The site on inorganic pyrophosphatase posed a mixed chemical problem: its strands exposed hydrophobic side chains and polar backbone groups side by side, with charged residues nearby. The starting binder was an 81-residue, three-helix miniprotein. All structures and binding changes were computed, not measured.

Target sequence: MENLFWSRLDQLIASSEIIIDRPKGSRHPRYPDFTYPLDYGYLTGTTTVDGHGVDVWQGSVEHRRLTAIACTVDIEKKDAEIKLIIGCTEEDIGIIEDFHNGPFQSAIIIRRE

Starting binder: GEFERLERMSDERLDELRRFLYQAFGQLQELGRELAASGAMSPESEERFERELERNKDFFERVFARIEELQERRRRRRRGQ

Structure prediction before any mutation:
Amino acid sequence: MENLFWSRLDQLIASSEIIIDRPKGSRHPRYPDFTYPLDYGYLTGTTTVDGHGVDVWQGSVEHRRLTAIACTVDIEKKDAEIKLIIGCTEEDIGIIEDFHNGPFQSAIIIRRE
Amino acid sequence: GEFERLERMSDERLDELRRFLYQAFGQLQELGRELAASGAMSPESEERFERELERNKDFFERVFARIEELQERRRRRRRGQ
Repeated sequence: MENLFWSRLDQLIASSEIIIDRPKGSRHPRYPDFTYPLDYGYLTGTTTVDGHGVDVWQGSVEHRRLTAIACTVDIEKKDAEIKLIIGCTEEDIGIIEDFHNGPFQSAIIIRRE
Repeated sequence: GEFERLERMSDERLDELRRFLYQAFGQLQELGRELAASGAMSPESEERFERELERNKDFFERVFARIEELQERRRRRRRGQ
């Protein structure tokens, strides 16, 4: 039996569009010494007009399977967010974890089982 | 040094950050309890979450220690001047 938390996120993803605005290899807009190690963007819905939705990491696997979430805390922005991890191998997830655990932020990864 | 960007923050901004981090850590703990209670995490995932929560606590404690260091240094400078 699939858990309702994950299935509701699947429904959100299925009803939305993934927009990649920070492709793999692109430079961070505020920290030019950092590059995005994977495609990064956001999830937008058909009814959302004023901004992007939930942030998304898109990994090396082409399908849009939700594999984890990253719960991030950024001490510079004073911002706590949940980011979707879609199409990611365990290696991709490790890369994302390393990206979000540094001098300005920390993260907990919750894997879908 | 570690967390060097904090040096540019006013005492008011540092106080706000401290409050934010207390709130954020509490929210992480609550999220973990809710996901565990709903069955969204296997027992192995719960153990991993607890280890990562402890690592996040250590990170927050280092930020707190840096804030205290900066604010104590600023208080000493004000008193000694």

Round 1 made E2M near the binder's N-terminus, where Glu2 had no steady target contact. The design ranked lower and was set aside. Met2 reached target Pro103, but binder Phe3 lost target Ile75 and binder Arg5 lost target Tyr31, suggesting an unfavorable trade.

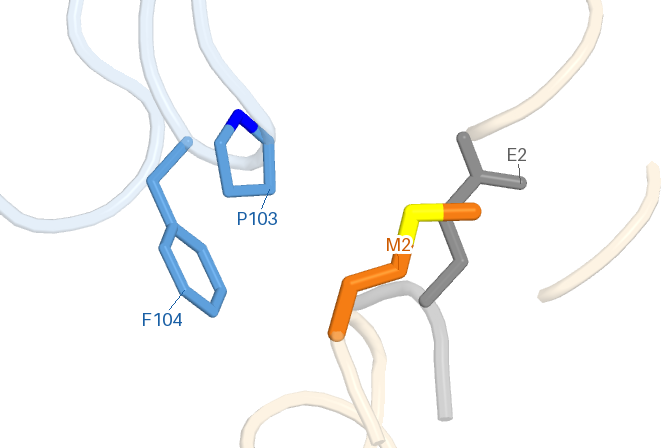
E2M near target Pro103 and Phe104, with the old side chain gray, the new one orange and target residues blue. Each close-up shows one of several predicted models, with close polar atoms joined by dashes; only those that persist from model to model count as bonds in the text.

In round 2, L31F replaced a helix 2 leucine that only grazed target Cys71, Ile82 and Ile110. The modelled interaction got stronger, and this became the best design so far. Phe31 packed against those residues and also target Phe5 and Ile69. The larger ring probably filled hydrophobic space that leucine had left open.

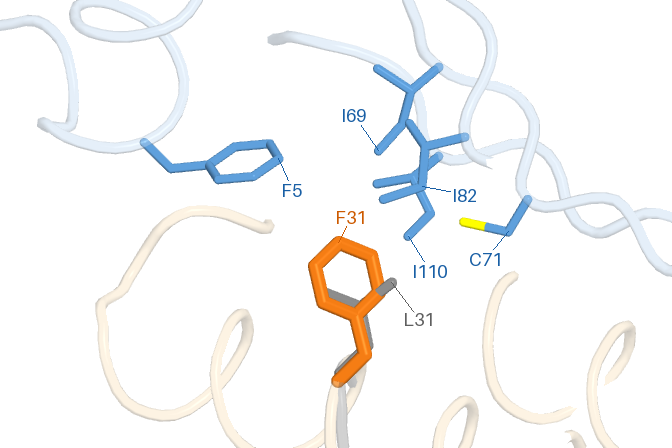
L31F with target Phe5, Ile69, Cys71, Ile82 and Ile110.

Round 3 combined L21K and S38G in helix 2. Leu21 had rested on target Ile75, and Ser38 had made a backbone hydrogen bond to target Asn3. The pair was predicted to impair binding severely and was dropped. Gly38 kept its bond, but the pose shifted, and Lys21 hydrogen-bonded to target Ser106 and the backbone of Gly102 and Pro103. These bonds may have been poor compensation for nonpolar packing, although glycine could also have loosened the helix.

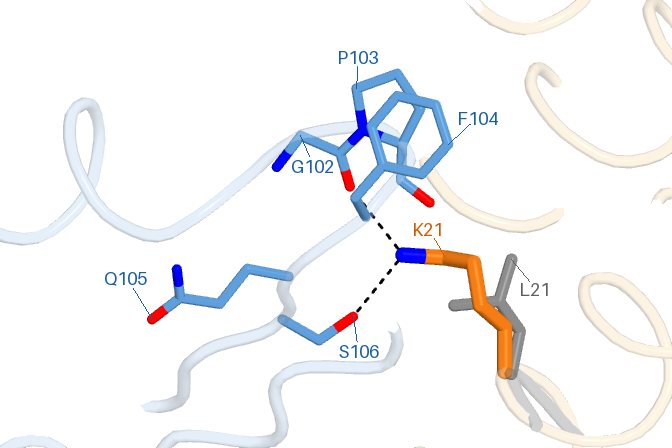
L21K with target Gly102 through Ser106, the old binder overlaid on the new pose.

Round 4 paired E52Q and F59Y in helix 3. Glu52 had touched target Ile108 and bonded to the Ile109 backbone, near the like-charged Glu97; Phe59 had contacted target Ile75, Gln105 and Ser106. The ranking was essentially unchanged, so neither was kept. Gln52 removed the charge pairing and Tyr59 added hydrogen bonds to the backbone of target Pro103 and Gln105. Binder Arg55 lost its bond to target Asn101, possibly offsetting any gain.

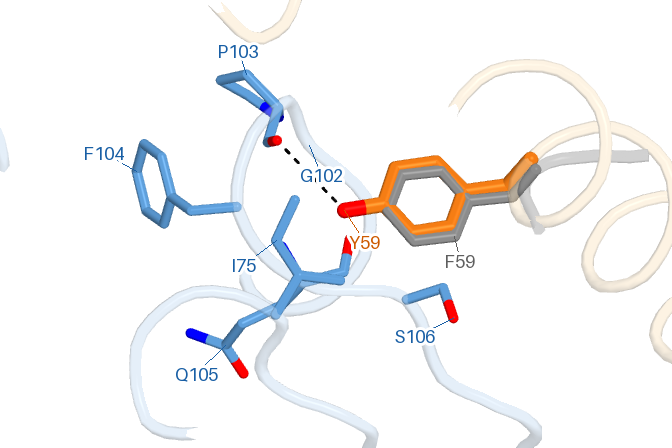
F59Y with target Ile75 and Gly102 through Ser106.

L28K and N56I came together in round 5. Leu28, in helix 2, had lain against target Cys71 and Ile108, while Asn56, in helix 3, had touched Ile108 and hydrogen-bonded to target Ser106. The design underperformed badly in silico and was discarded. No reliable pose emerged, so placing a charge on a hydrophobic patch was only a plausible explanation.

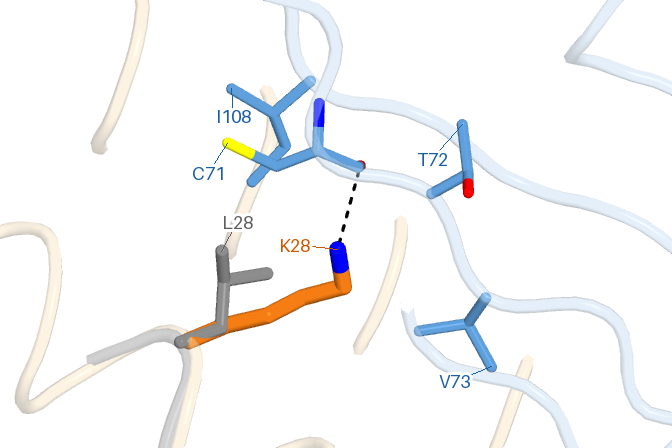
L28K with target Cys71, Thr72, Val73 and Ile108.

Round 6 changed the same leucine alone, with L28R. This design ranked far lower and was not retained. Arg28 still touched target Cys71 and bonded to the backbone of Thr72 and Glu81, but left Ile108. As lysine had hinted, the position appeared to need nonpolar packing more than hydrogen bonds.

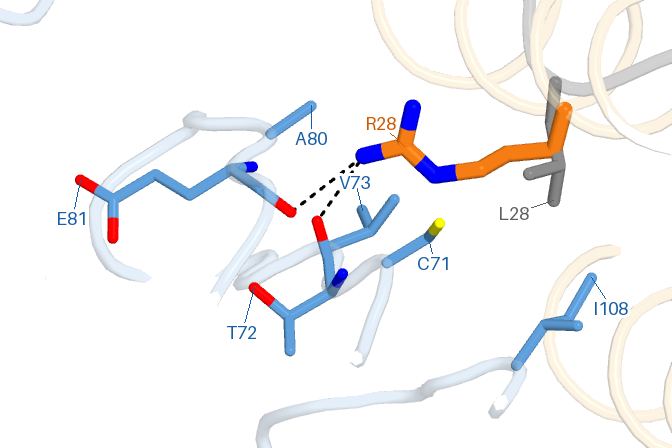
L28R with target Cys71, Val73, Ile108, Thr72 and Glu81.

Round 7 introduced E52R and N56D, replacing the glutamate near target Glu97 and the asparagine bonded to target Ser106. The modelled interaction got much weaker, and both were dropped. Arg52 formed a salt bridge with Glu97 but lost the bond to the target Ile109 backbone, while Asp56 kept asparagine's contacts. A charge beside target Ile108 may have been costly to shield from water, though neither change was isolated.

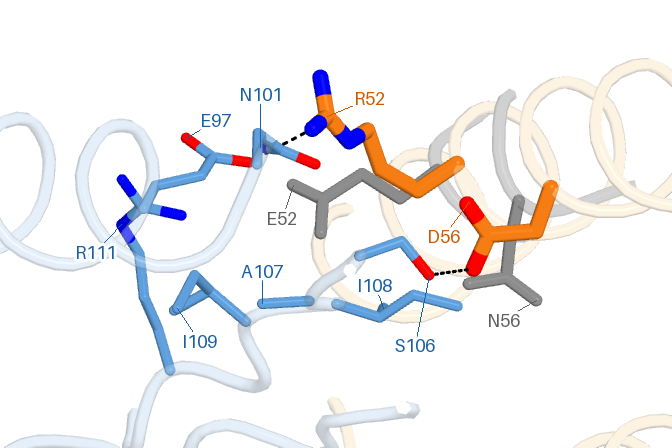
E52R and N56D with target Glu97, Ser106, Ile108 and Ile109.

Round 8 tested S42R and R48Y. Ser42, in a loop, had hydrogen-bonded to target Glu113, and Arg48, in helix 3, had sat near the like-charged target Arg111. The pair was expected to hurt and was set aside. Tyr48 bonded to target Glu97, but Arg42 merely touched Glu113. Binder Ser45 also lost its bond to Glu113, and Arg55 its bonds to target Asn101 and Ala107, which may have outweighed the relief of repulsion.

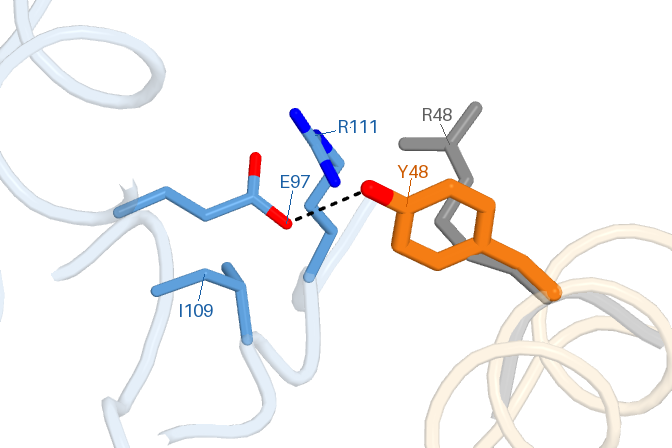
R48Y with target Glu97, Ile109 and Arg111.

In round 9, L28V shortened the leucine spanning target Cys71 and Ile108, and R55G removed a helix 3 arginine that had paired with target Glu97 and bonded to Asn101 and the Ala107 backbone. The design ranked lower and was rejected. Val28 reached only Ile108, and Gly55 had no steady contact. Either loss, or glycine's flexibility, could have been responsible.

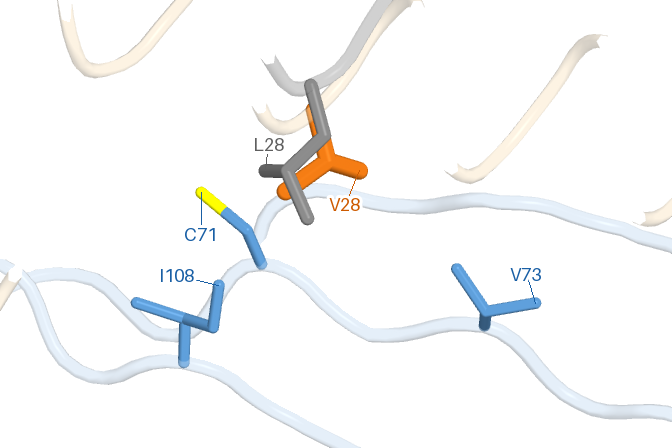
L28V with target Cys71, Val73 and Ile108.

Round 10 applied E2M to the Phe31 design, whose Glu2 lacked a steady partner. It underperformed in silico and was dropped. Met2 settled on target Ile75 and Phe104, apparently displacing binder Phe3 from Ile75.

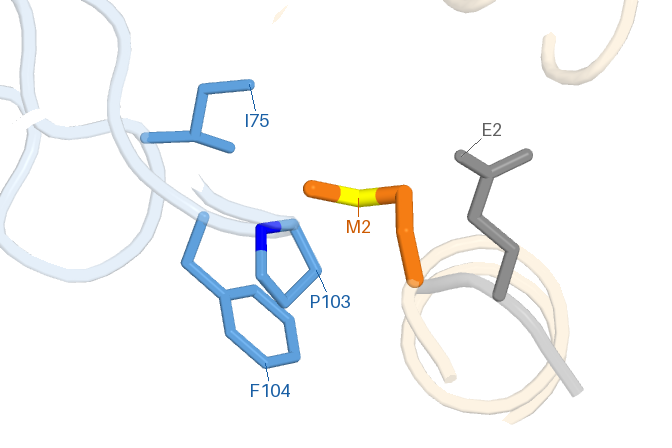
E2M with target Ile75, Pro103 and Phe104.

Round 11 made R48I alone, removing the positive charge near target Arg111. The change was predicted to impair binding and was not kept. Ile48 scarcely reached Arg111, which formed a salt bridge with binder Glu52. As in round 8, binder Ser45 lost target Glu113 and binder Arg55 lost target Asn101, so Arg48 may have supported neighboring hydrogen bonds.

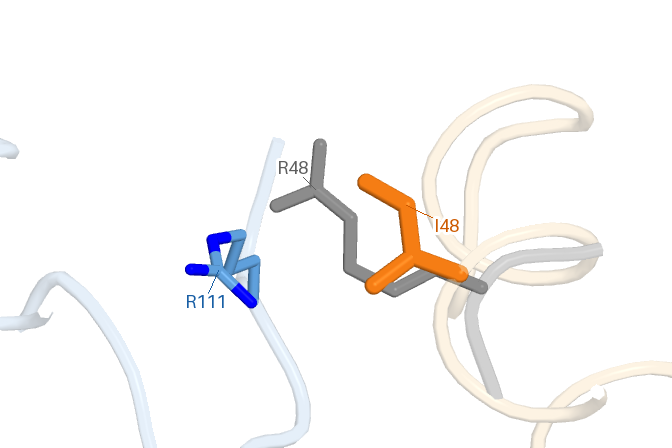
R48I with target Arg111.

Round 12 joined F20L in helix 2 to V63Q in helix 3. Phe20 had covered target Val73, Lys78, Asp79 and Ala80, and Val63 had touched target Ile75. The design ranked far lower and was discarded. Leu20 retained only Lys78, and Gln63 found no steady partner. Lost packing at both positions probably contributed.

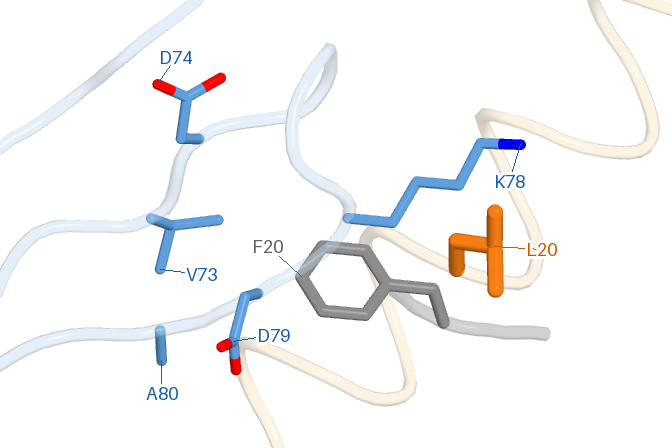
F20L with target Val73, Asp74, Lys78, Asp79 and Ala80.

In round 13, G39Y replaced a loop glycine in marginal contact with target Asn3. The modelled interaction got weaker, so glycine stayed. Tyr39 was equally peripheral, and the contacts did not explain the result.

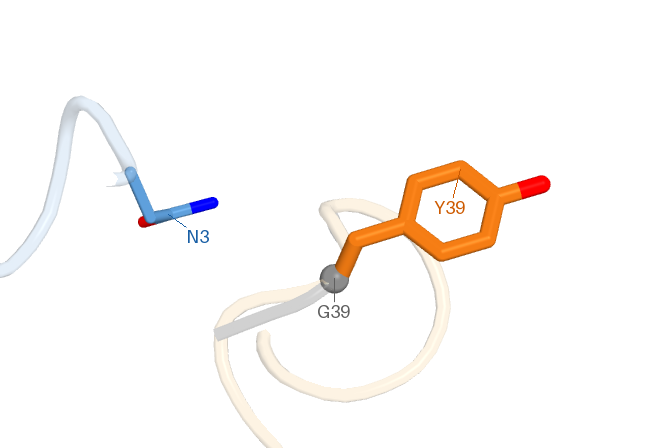
G39Y with target Asn3.

Round 14 combined N56L and F59Y. Asn56 had contacted target Ser106 and Ile108, and Phe59 had lain against target Ile75, Gln105 and Ser106. The pair outperformed the Phe31 design in silico, and both entered the best design so far. Leu56 gave up the Ser106 hydrogen bond but kept Ile108, a suitable partner for a nonpolar side chain. Tyr59 packed against Ile75, Pro103 and Ser106 and bonded to the Pro103 and Gln105 backbone. Round 4 suggested that tyrosine might not suffice, but its partner change differed, leaving the credit unresolved.

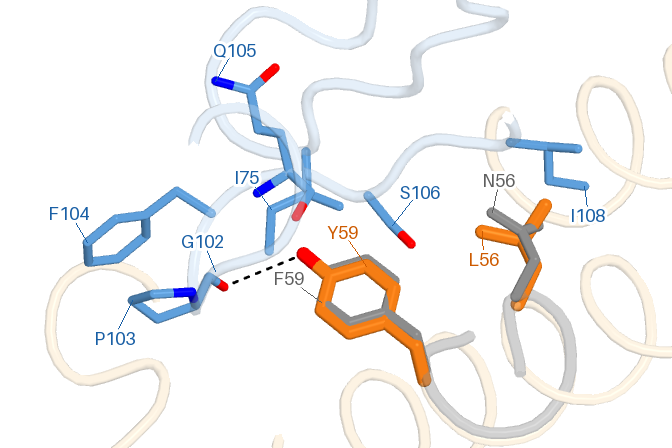
N56L and F59Y with target Ile75, Pro103, Gln105, Ser106 and Ile108.

Round 15 tried E2M on this new background, where Glu2 again had no steady contact. The change was expected to hurt and was dropped. Met2 occupied target Ile75 and Phe104, while binder Phe3 lost Ile75 and binder Tyr59 lost its Pro103 packing and Gln105 bond. Methionine again seemed to compete with existing contacts.

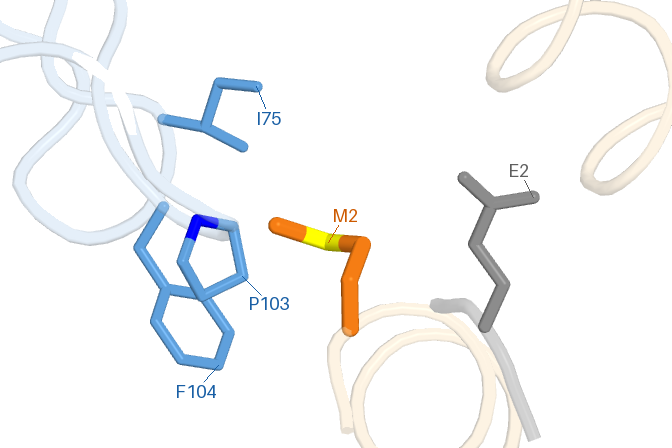
E2M with target Ile75, Pro103 and Phe104, the old binder overlaid on the new pose.

Round 16 made S45Q and I67L in helix 3. Ser45 had hydrogen-bonded to target Glu113, whereas Ile67 had no steady target contact. The design ranked lower, and neither change was kept. Gln45 bonded to the target Arg111 backbone instead, and Leu67 remained unengaged. Binder Phe3 lost target Ile75 and Leu28 lost target Ile108, suggesting that either change might have disturbed packing elsewhere.

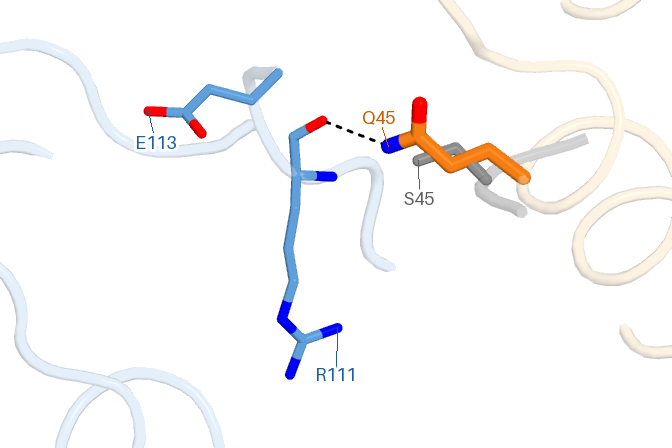
S45Q with target Arg111 and Glu113.

The best design overall came from round 14 and carried L31F, N56L and F59Y. It ranked higher than the start, and its interface was predicted with confidence.

Final binder: GEFERLERMSDERLDELRRFLYQAFGQLQEFGRELAASGAMSPESEERFERELERLKDYFERVFARIEELQERRRRRRRGQ

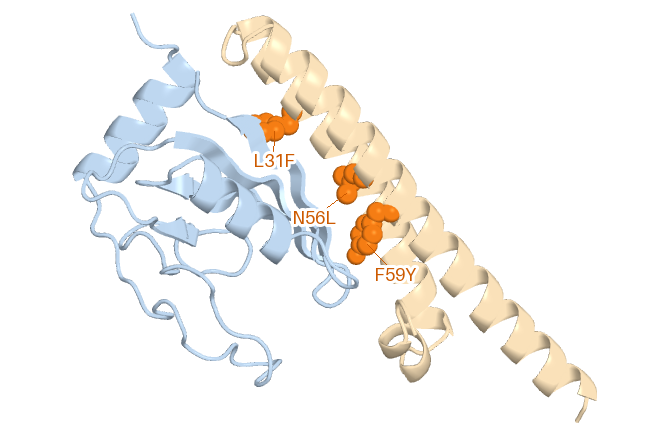
The final complex, with the target pale blue, the binder pale orange and the changed side chains as orange spheres.

The predictions favored broad nonpolar coverage of this target. Binder position 31 preferred a large aromatic ring against target Phe5, Ile69, Cys71, Ile82 and Ile110, the only gain traced to a single change. Position 28 was best served by leucine spanning target Cys71 and Ile108, with binder Phe49 and Leu53 also covering Ile108. The favored design kept Phe20 over target Val73 and Lys78 through Ala80, and Phe3, Leu17, Leu21 and Val63 around target Ile75. Leu56 with Tyr59 added a pairing of hydrophobic packing and hydrogen bonds to the target backbone.

At the polar edge, the predictions favored keeping binder Ser45 beside target Glu113 and retaining Arg48 despite its like-charged neighbor. They disfavored methionine at position 2, tyrosine at 39, and designs that put charges on the hydrophobic face or shortened its packing side chains. New hydrogen bonds or salt bridges did not improve the ranking when established nonpolar contacts were lost alongside them.